# Side-chain replacements in a nanobody against a DUF4189 protein

The target is a DUF4189 domain-containing protein from Cyanobacteriota.

Target sequence: MLQKLFSKWVVVTALTLPLFGSVHVAKAQNTYGATAYSPTSDATGISWDHATEKEALNAAVAACNQQSGGANDCEPLTSNSNNCGAIAVGKGGAGAGWGDDKAAAEAQALAGCSELEGGSCKIQLSACNN

Starting nanobody, numbered sequentially: QVQLVESGGGVVQAGGSLRLSCAASGSTFTVNGMAWYRQAPGNVRRLVAAIDFDDGSTNYEDSVRGRFTISRDNAENTVSLQMNSLKPEDTAIYYCNVKAYNSALDGFVLSWGQGTQVTVSS

Co-folded model of the target and the binder:
Amino acid sequence: MLQKLFSKWVVVTALTLPLFGSVHVAKAQNTYGATAYSPTSDATGISWDHATEKEALNAAVAACNQQSGGANDCEPLTSNSNNCGAIAVGKGGAGAGWGDDKAAAEAQALAGCSELEGGSCKIQLSACNN
Amino acid sequence: QVQLVESGGGVVQAGGSLRLSCAASGSTFTVNGMAWYRQAPGNVRRLVAAIDFDDGSTNYEDSVRGRFTISRDNAENTVSLQMNSLKPEDTAIYYCNVKAYNSALDGFVLSWGQGTQVTVSS
């Protein structure tokens, strides 16, 4: 599902969306992950291996809020399916991404984070769906 | 790099109006959404209004619904916030936020502006 509900804070071009129509062995089930970010505390959250995108988004936000020191303002950034996701934090914001392995996801997150004028980007979390 | 230029803040009497503007510029990127947050003294930064640049859908904090209107200009990558019927409780630093995708770098970014002060006097 394209992320119209979440795109006001995230680009979800669904780089893995074509995999929905790909050949799956019997019992094919997409697995979803997501990233979330707190603008006030720089807390991050990540989820993986959820049956639905909605569950993945909710789980990432919940994990982020637990790390937010009571700010509880975490928002979803990205979601991904059947691959890996990552989030990087820098001065003045965050970057996120996905890819076929952790290295690819982390590279995309750092590339997005490099758009921040403040720099100082570091990968905070990455995880892969199984 | 993405750069956000905020304008339109200032001091106004209660009941008055202000219009905030924020333009996103920089590398070749697509703006996917923009938002305004505000931070009052001693409080956390909170979402005020957001707009999706693909379909134009909006979201408002309850306390500003009906008084504030967010609008976009996709050609200029600009978001505006028309603030009517201002109250002293609206006094805060207002921050522009952008969510954007840079296809050359293949990366997604969430970035903050520097903020603009709005002060509503009674």

All complexes are computer models, so structures and binding outcomes alike are predicted rather than measured.

## 1. A35M/L105V

Binder A35, in CDR1, rests against target W9, while L105 in CDR3 grazes target A111, S114 and E115. The candidate underperforms the starting design in silico and is set aside.

V105 settles against target A111, but binder M35 and K99 both lack the earlier contact with W9. The longer methionine may fit poorly beside that ring, though either replacement could be responsible.

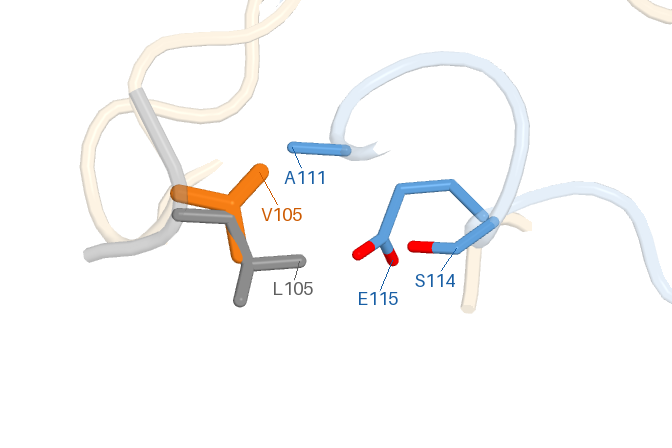
L105V beside target A111, S114 and E115, with the old side chain gray, the new one orange and target residues blue. These views use one predicted model apiece and draw its polar contacts as dashes; the discussion ignores those that don't recur across predictions.

## 2. N97D/F108S

In CDR3, N97 touches target W9, and F108 lies against target T78 and A96, with a backbone hydrogen bond to the latter. This pair is predicted to diminish binding.

S108 keeps the backbone bond and meets target L77. D97 brings a negative charge close to target E75, so repulsion is a plausible cause.

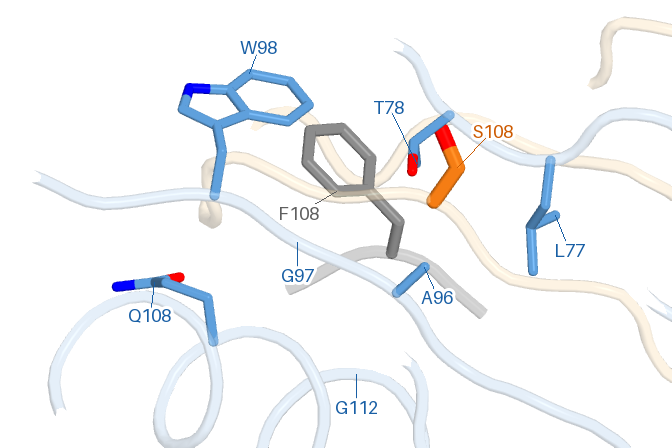
F108S with target L77, T78 and A96.

## 3. N32L/D106F

Binder N32, in CDR1, brushes target S7. D106 in CDR3 contacts target Q108 and hydrogen-bonds to it through the backbone. The replacements are predicted to be harmless but bring no gain, and the starting design stays.

L32 finds no lasting partner, while F106 still leans on Q108. Several binder contacts with target W9 disappear, suggesting that they are dispensable or offset elsewhere.

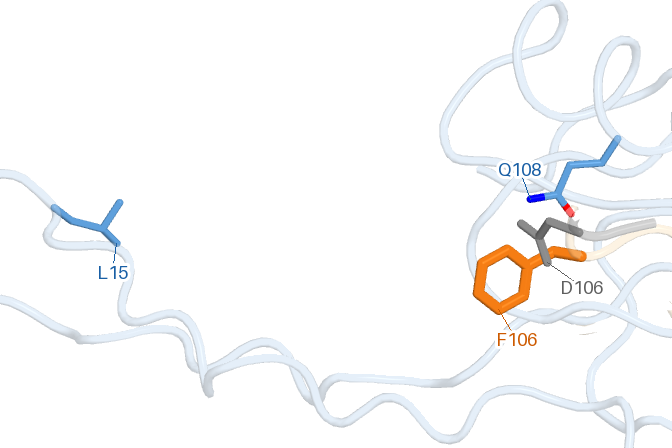
D106F with target L15 and Q108.

## 4. A50T/A100T

Binder A50, in CDR2, sits against target W9, whereas A100 in CDR3 has no persistent target contact. The candidate scores far below the starting design.

The model yields no reliable complex, so contacts cannot explain the result. Threonine's branched side chain might crowd either site.

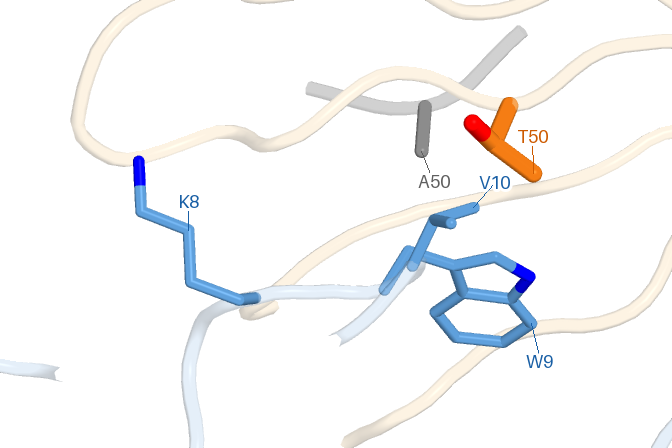
A50T with target K8, W9 and V10.

## 5. A100G/N102I

Both positions are in CDR3, where A100 makes no regular target contact and N102 hydrogen-bonds to target E115. Together the replacements are predicted to be harmful.

I102 touches E115, but its hydrocarbon side chain cannot donate a hydrogen bond. G100 stays clear of the target and may loosen the loop. Either effect could account for the decline.

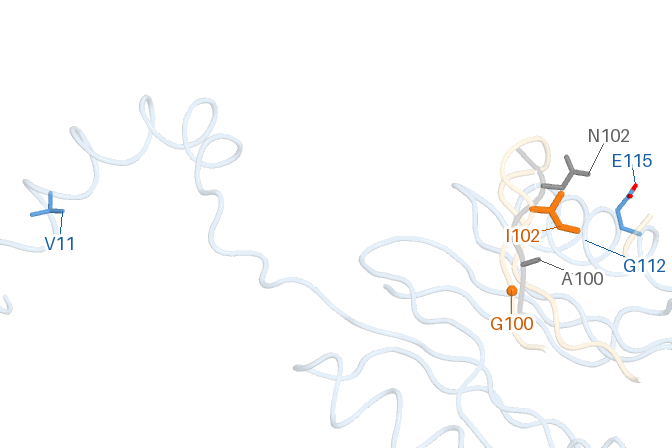
N102I and A100G with target V11, G112 and E115.

## 6. D106S/G107A

Binder D106 engages target Q108, and neighboring G107 lightly touches target Q108 and G112. In silico, this candidate underperforms the starting design.

S106 contacts target W98 instead of Q108, and A107 only skims the nearby surface. Binder F108 also loses its packing against target A96. The small new side chains seem to offer too little in return.

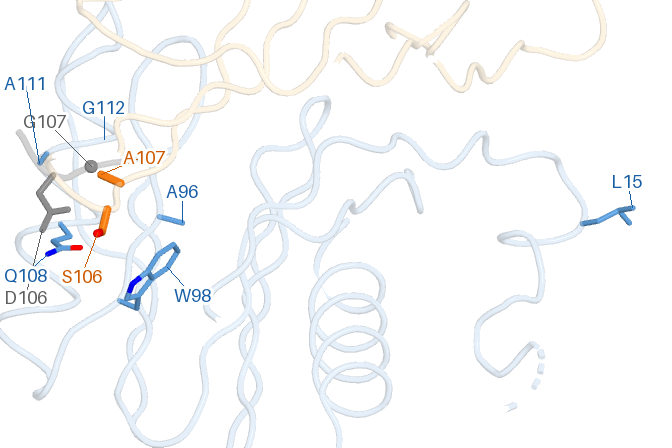
G107A and D106S with target W98, Q108, A111 and G112.

## 7. V109H/L110Y

In CDR3, V109 nestles against G112, E115 and L116 at the end of a target helix. L110 contacts target Y37 and L77, and its backbone pairs with target strand residue A94. The change is predicted to diminish binding sharply.

H109 loses L116, while Y110 keeps its partners and adds target W9 and P39. More contact need not mean a better fit: these sites probably prefer compact aliphatic groups to larger, more polar rings.

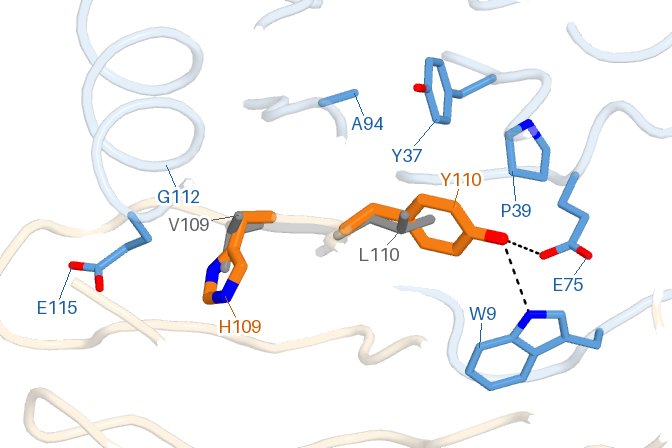
L110Y and V109H with target Y37, P39, A94, G112 and E115.

## 8. F29Y

Binder F29, in CDR1, has no consistent contact with the target. Adding a hydroxyl to its ring gives a candidate that scores below the starting design.

Y29 reaches target E115 and hydrogen-bonds to it, so the contacts do not explain the loss. The new bond may fail to repay the cost of shedding water in this setting.

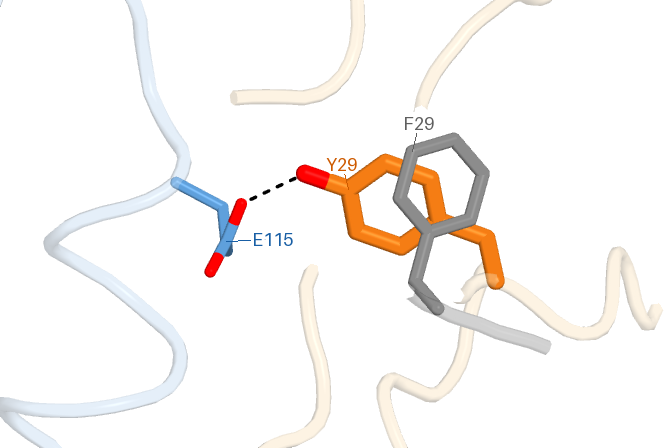
F29Y with target E115.

## 9. S111A

Near the end of CDR3, S111 just touches target G92 and L116. Removing its hydroxyl is predicted to boost binding, and this candidate becomes the best design so far.

Binder A111 keeps those light contacts and also brushes target G93, while some packing by binder F108 and L110 is lost. The contacts give no clear explanation, but a methyl group may suit a glycine and leucine surface better than a hydroxyl does.

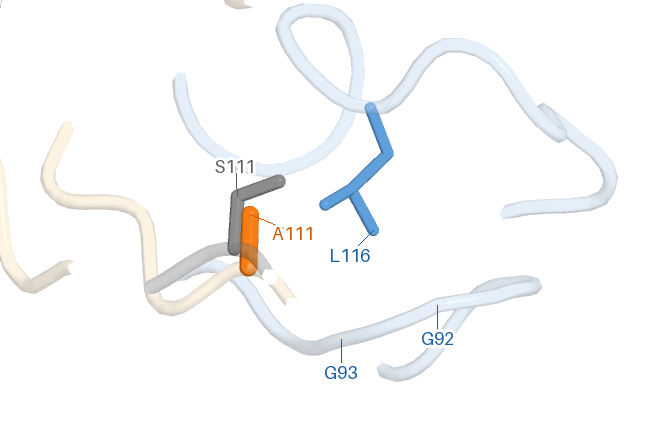
S111A with target G92, G93 and L116.

## 10. S27W/K99H

In the S111A design, CDR1 residue S27 hydrogen-bonds to target E115. K99 in CDR3 forms a salt bridge with target E75, bonds to the backbone of target F6 and K8, and touches S7 and W9. The pair is predicted to be very harmful.

The binder shifts, W27 has no stable partner, and H99 retains only W9. Shorter and mostly uncharged, histidine is a poor substitute for lysine, although the lost serine bond may also matter.

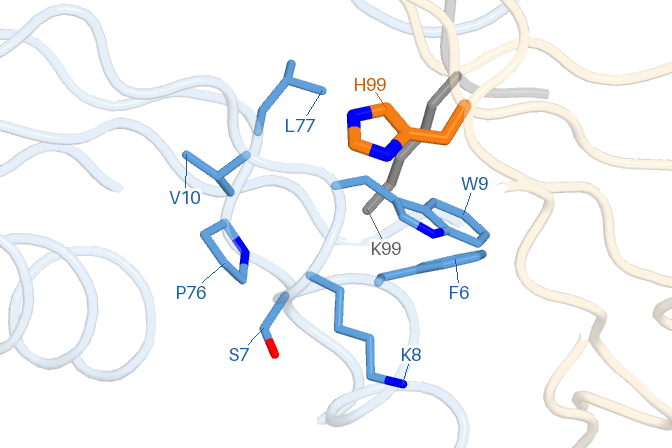
K99H with target F6, S7, K8 and W9.

## 11. N59I/K99Y

Binder N59, in CDR2, hydrogen-bonds to the backbone of target W9, and K99 makes its salt bridge to target E75. This candidate underperforms the best design so far in silico.

I59 trades its bond for nonpolar contact with target M1 and L5. Y99 touches target W9 and L77 and bonds to the L77 backbone, but cannot form the salt bridge. Both lysine replacements point to a role for the positive charge, though neither is tested alone.

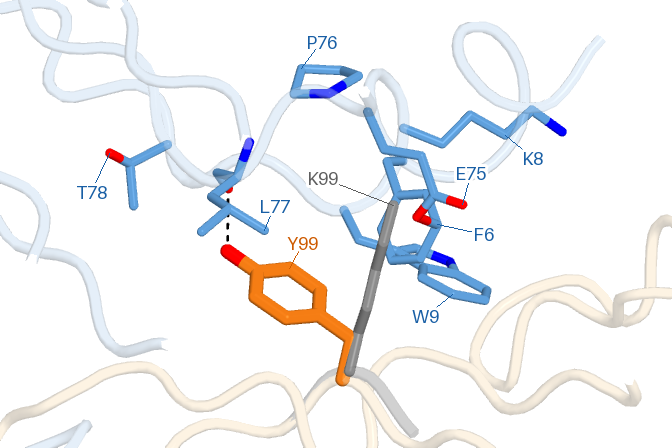
K99Y with target W9, E75 and L77.

## 12. G107F/F108N

Binder G107 makes only glancing contact with target A96, Q108 and G112. F108 lies against target L5, L77 and T78 and pairs its backbone with A96. The combination is predicted to be helpful and joins S111A in the best design so far.

The binder repositions, and F107 spreads across target helix residues Q108, A111, G112 and E115. N108 keeps the A96 pairing and contact with L77 and T78, adding a hydrogen bond to the L77 backbone. The ring likely covers surface that glycine leaves bare, while the amide complements the neighboring strand. Their separate contributions are unknown.

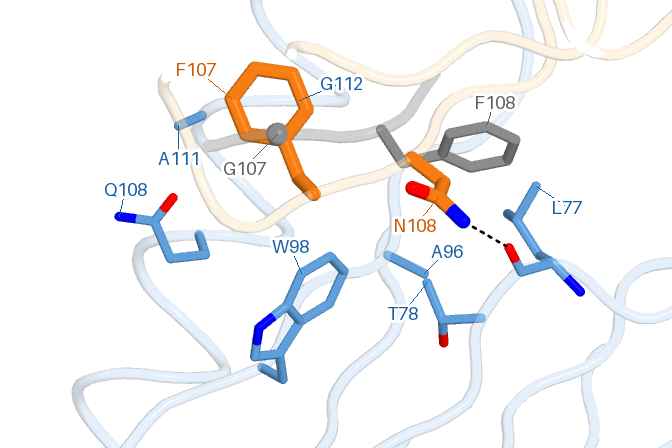
F108N and G107F with target L77, T78, A96, Q108, A111 and G112.

## 13. L110F

Binder L110 now rests on target Y37 and keeps its backbone bond to target A94. With phenylalanine here, the candidate scores below the best design so far.

F110 adds contact with target P39, but binder N108 loses its bond to the target L77 backbone. As with tyrosine earlier, a ring may be too bulky, disturbing nearby parts of the loop.

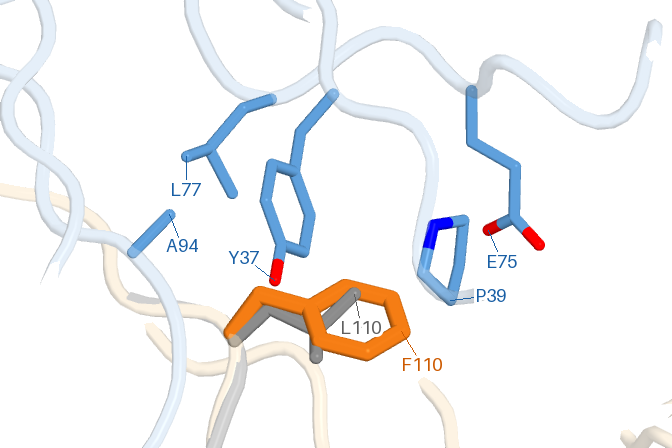
L110F with target Y37, P39, L77 and A94.

## 14. N97G

At the base of CDR3, N97 now only brushes target P39. Removing its side chain is predicted to diminish binding greatly.

G97 makes no sustained target contact, while framework residue R45 gains contacts with target P39 and T40. These changes hardly explain so large a loss. Asparagine may support the loop's shape, which flexible glycine would do poorly.

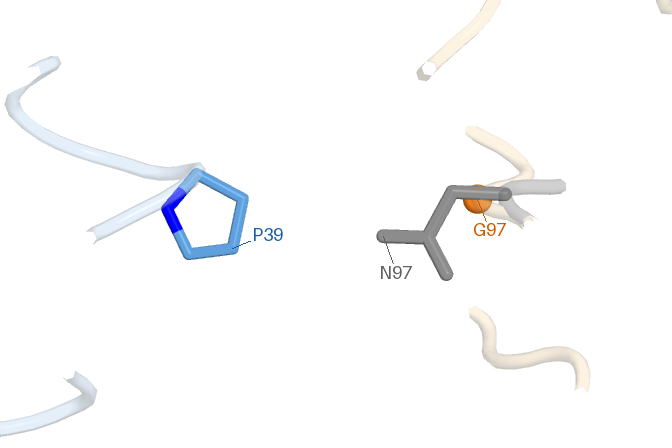
N97G with target P39.

## 15. L105Q

Binder L105 lies at the edge of the interface, just reaching target Q108. Glutamine scores about level with leucine and is not carried forward.

Q105 hydrogen-bonds to Q108 through its backbone, and binder Y101 gains contact with target W98. The position appears peripheral enough to accept either a polar or a nonpolar side chain.

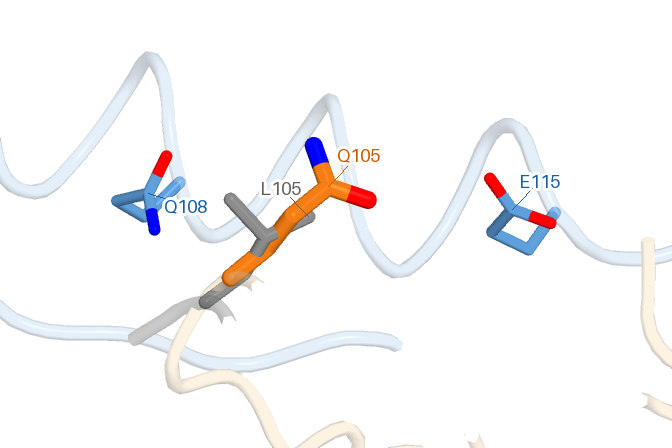
L105Q with target Q108 and E115.

## 16. F29Y/D106N

Binder F29 now leans on target E115. D106 contacts target W98 and Q108 and hydrogen-bonds to both through its backbone. This candidate outperforms the best design so far in silico, and both replacements are kept.

Y29 hydrogen-bonds to E115. N106 retains contact with both target residues and the backbone pairing with W98, though not the bond to Q108. A neutral amide may be easier to bury here than a carboxylate. F29Y alone is predicted to be harmful in the starting design, so either D106N supplies the gain or the altered pose suits tyrosine better.

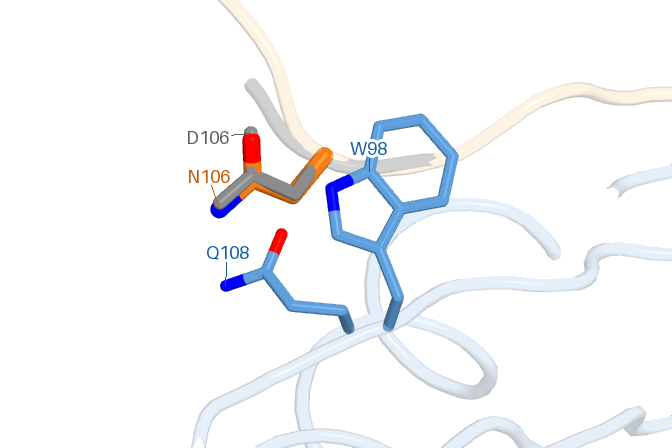
D106N with target W98 and Q108.

## 17. N106Q/F107Y

Binder N106 sits against target W98 and Q108, and F107 covers the target helix from Q108 to E115. The replacements are predicted to leave binding about the same and are not adopted.

Q106 adds a side-chain bond to the W98 backbone. Y107 hydrogen-bonds to E115, but binder Y29 loses its own bond to that glutamate, so the gains and losses may cancel.

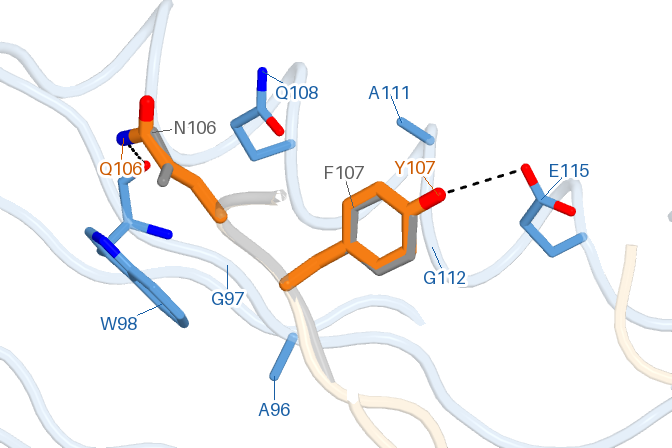
F107Y and N106Q with target W98, Q108, G112 and E115.

## The final design and the target's preferences

The best design overall is candidate 16, carrying F29Y/D106N/G107F/F108N/S111A. It scores far above the starting design, and its interface is modeled with confidence.

Final sequence: QVQLVESGGGVVQAGGSLRLSCAASGSTYTVNGMAWYRQAPGNVRRLVAAIDFDDGSTNYEDSVRGRFTISRDNAENTVSLQMNSLKPEDTAIYYCNVKAYNSALNFNVLAWGQGTQVTVSS

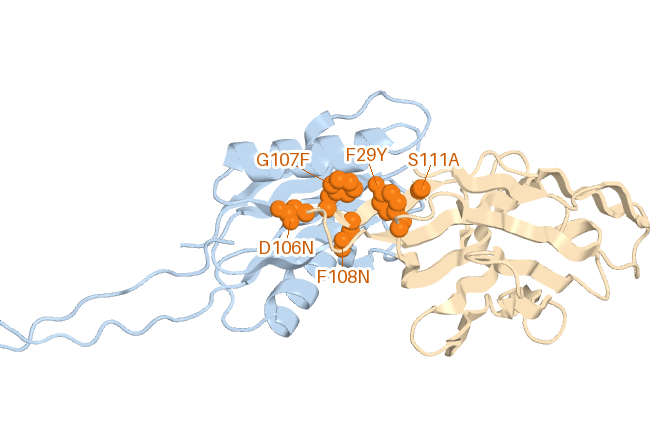
The final complex, with the target pale blue, the binder pale orange and side chains that differ from the start as orange spheres.

The predictions favor a CDR3 that runs along the target's strand edge, with binder N106, N108, L110 and framework W112 pairing their backbones with target W98, A96, A94 and G92, respectively. Its side chains face different surfaces. An aromatic ring at binder 107 and valine at 109 cover the target helix and adjoining L116. A neutral amide suits 106, asparagine at 108 bonds to the target L77 backbone, leucine at 110 fits against target Y37, and alanine is preferred to serine at 111.

Around this core, the models favor lysine at binder 99 opposite target E75. Target E115 takes hydrogen bonds from the binder's N-terminal backbone and Y29, although offering it another donor does not reliably help. Binder position 105 appears tolerant.

The predictions argue against aromatic rings at binder 110 and glycine at 97. Less certainly, because the evidence comes from paired replacements, they also disfavor histidine at 109, aspartate at 97 near target E75, and losing the positive charge at 99.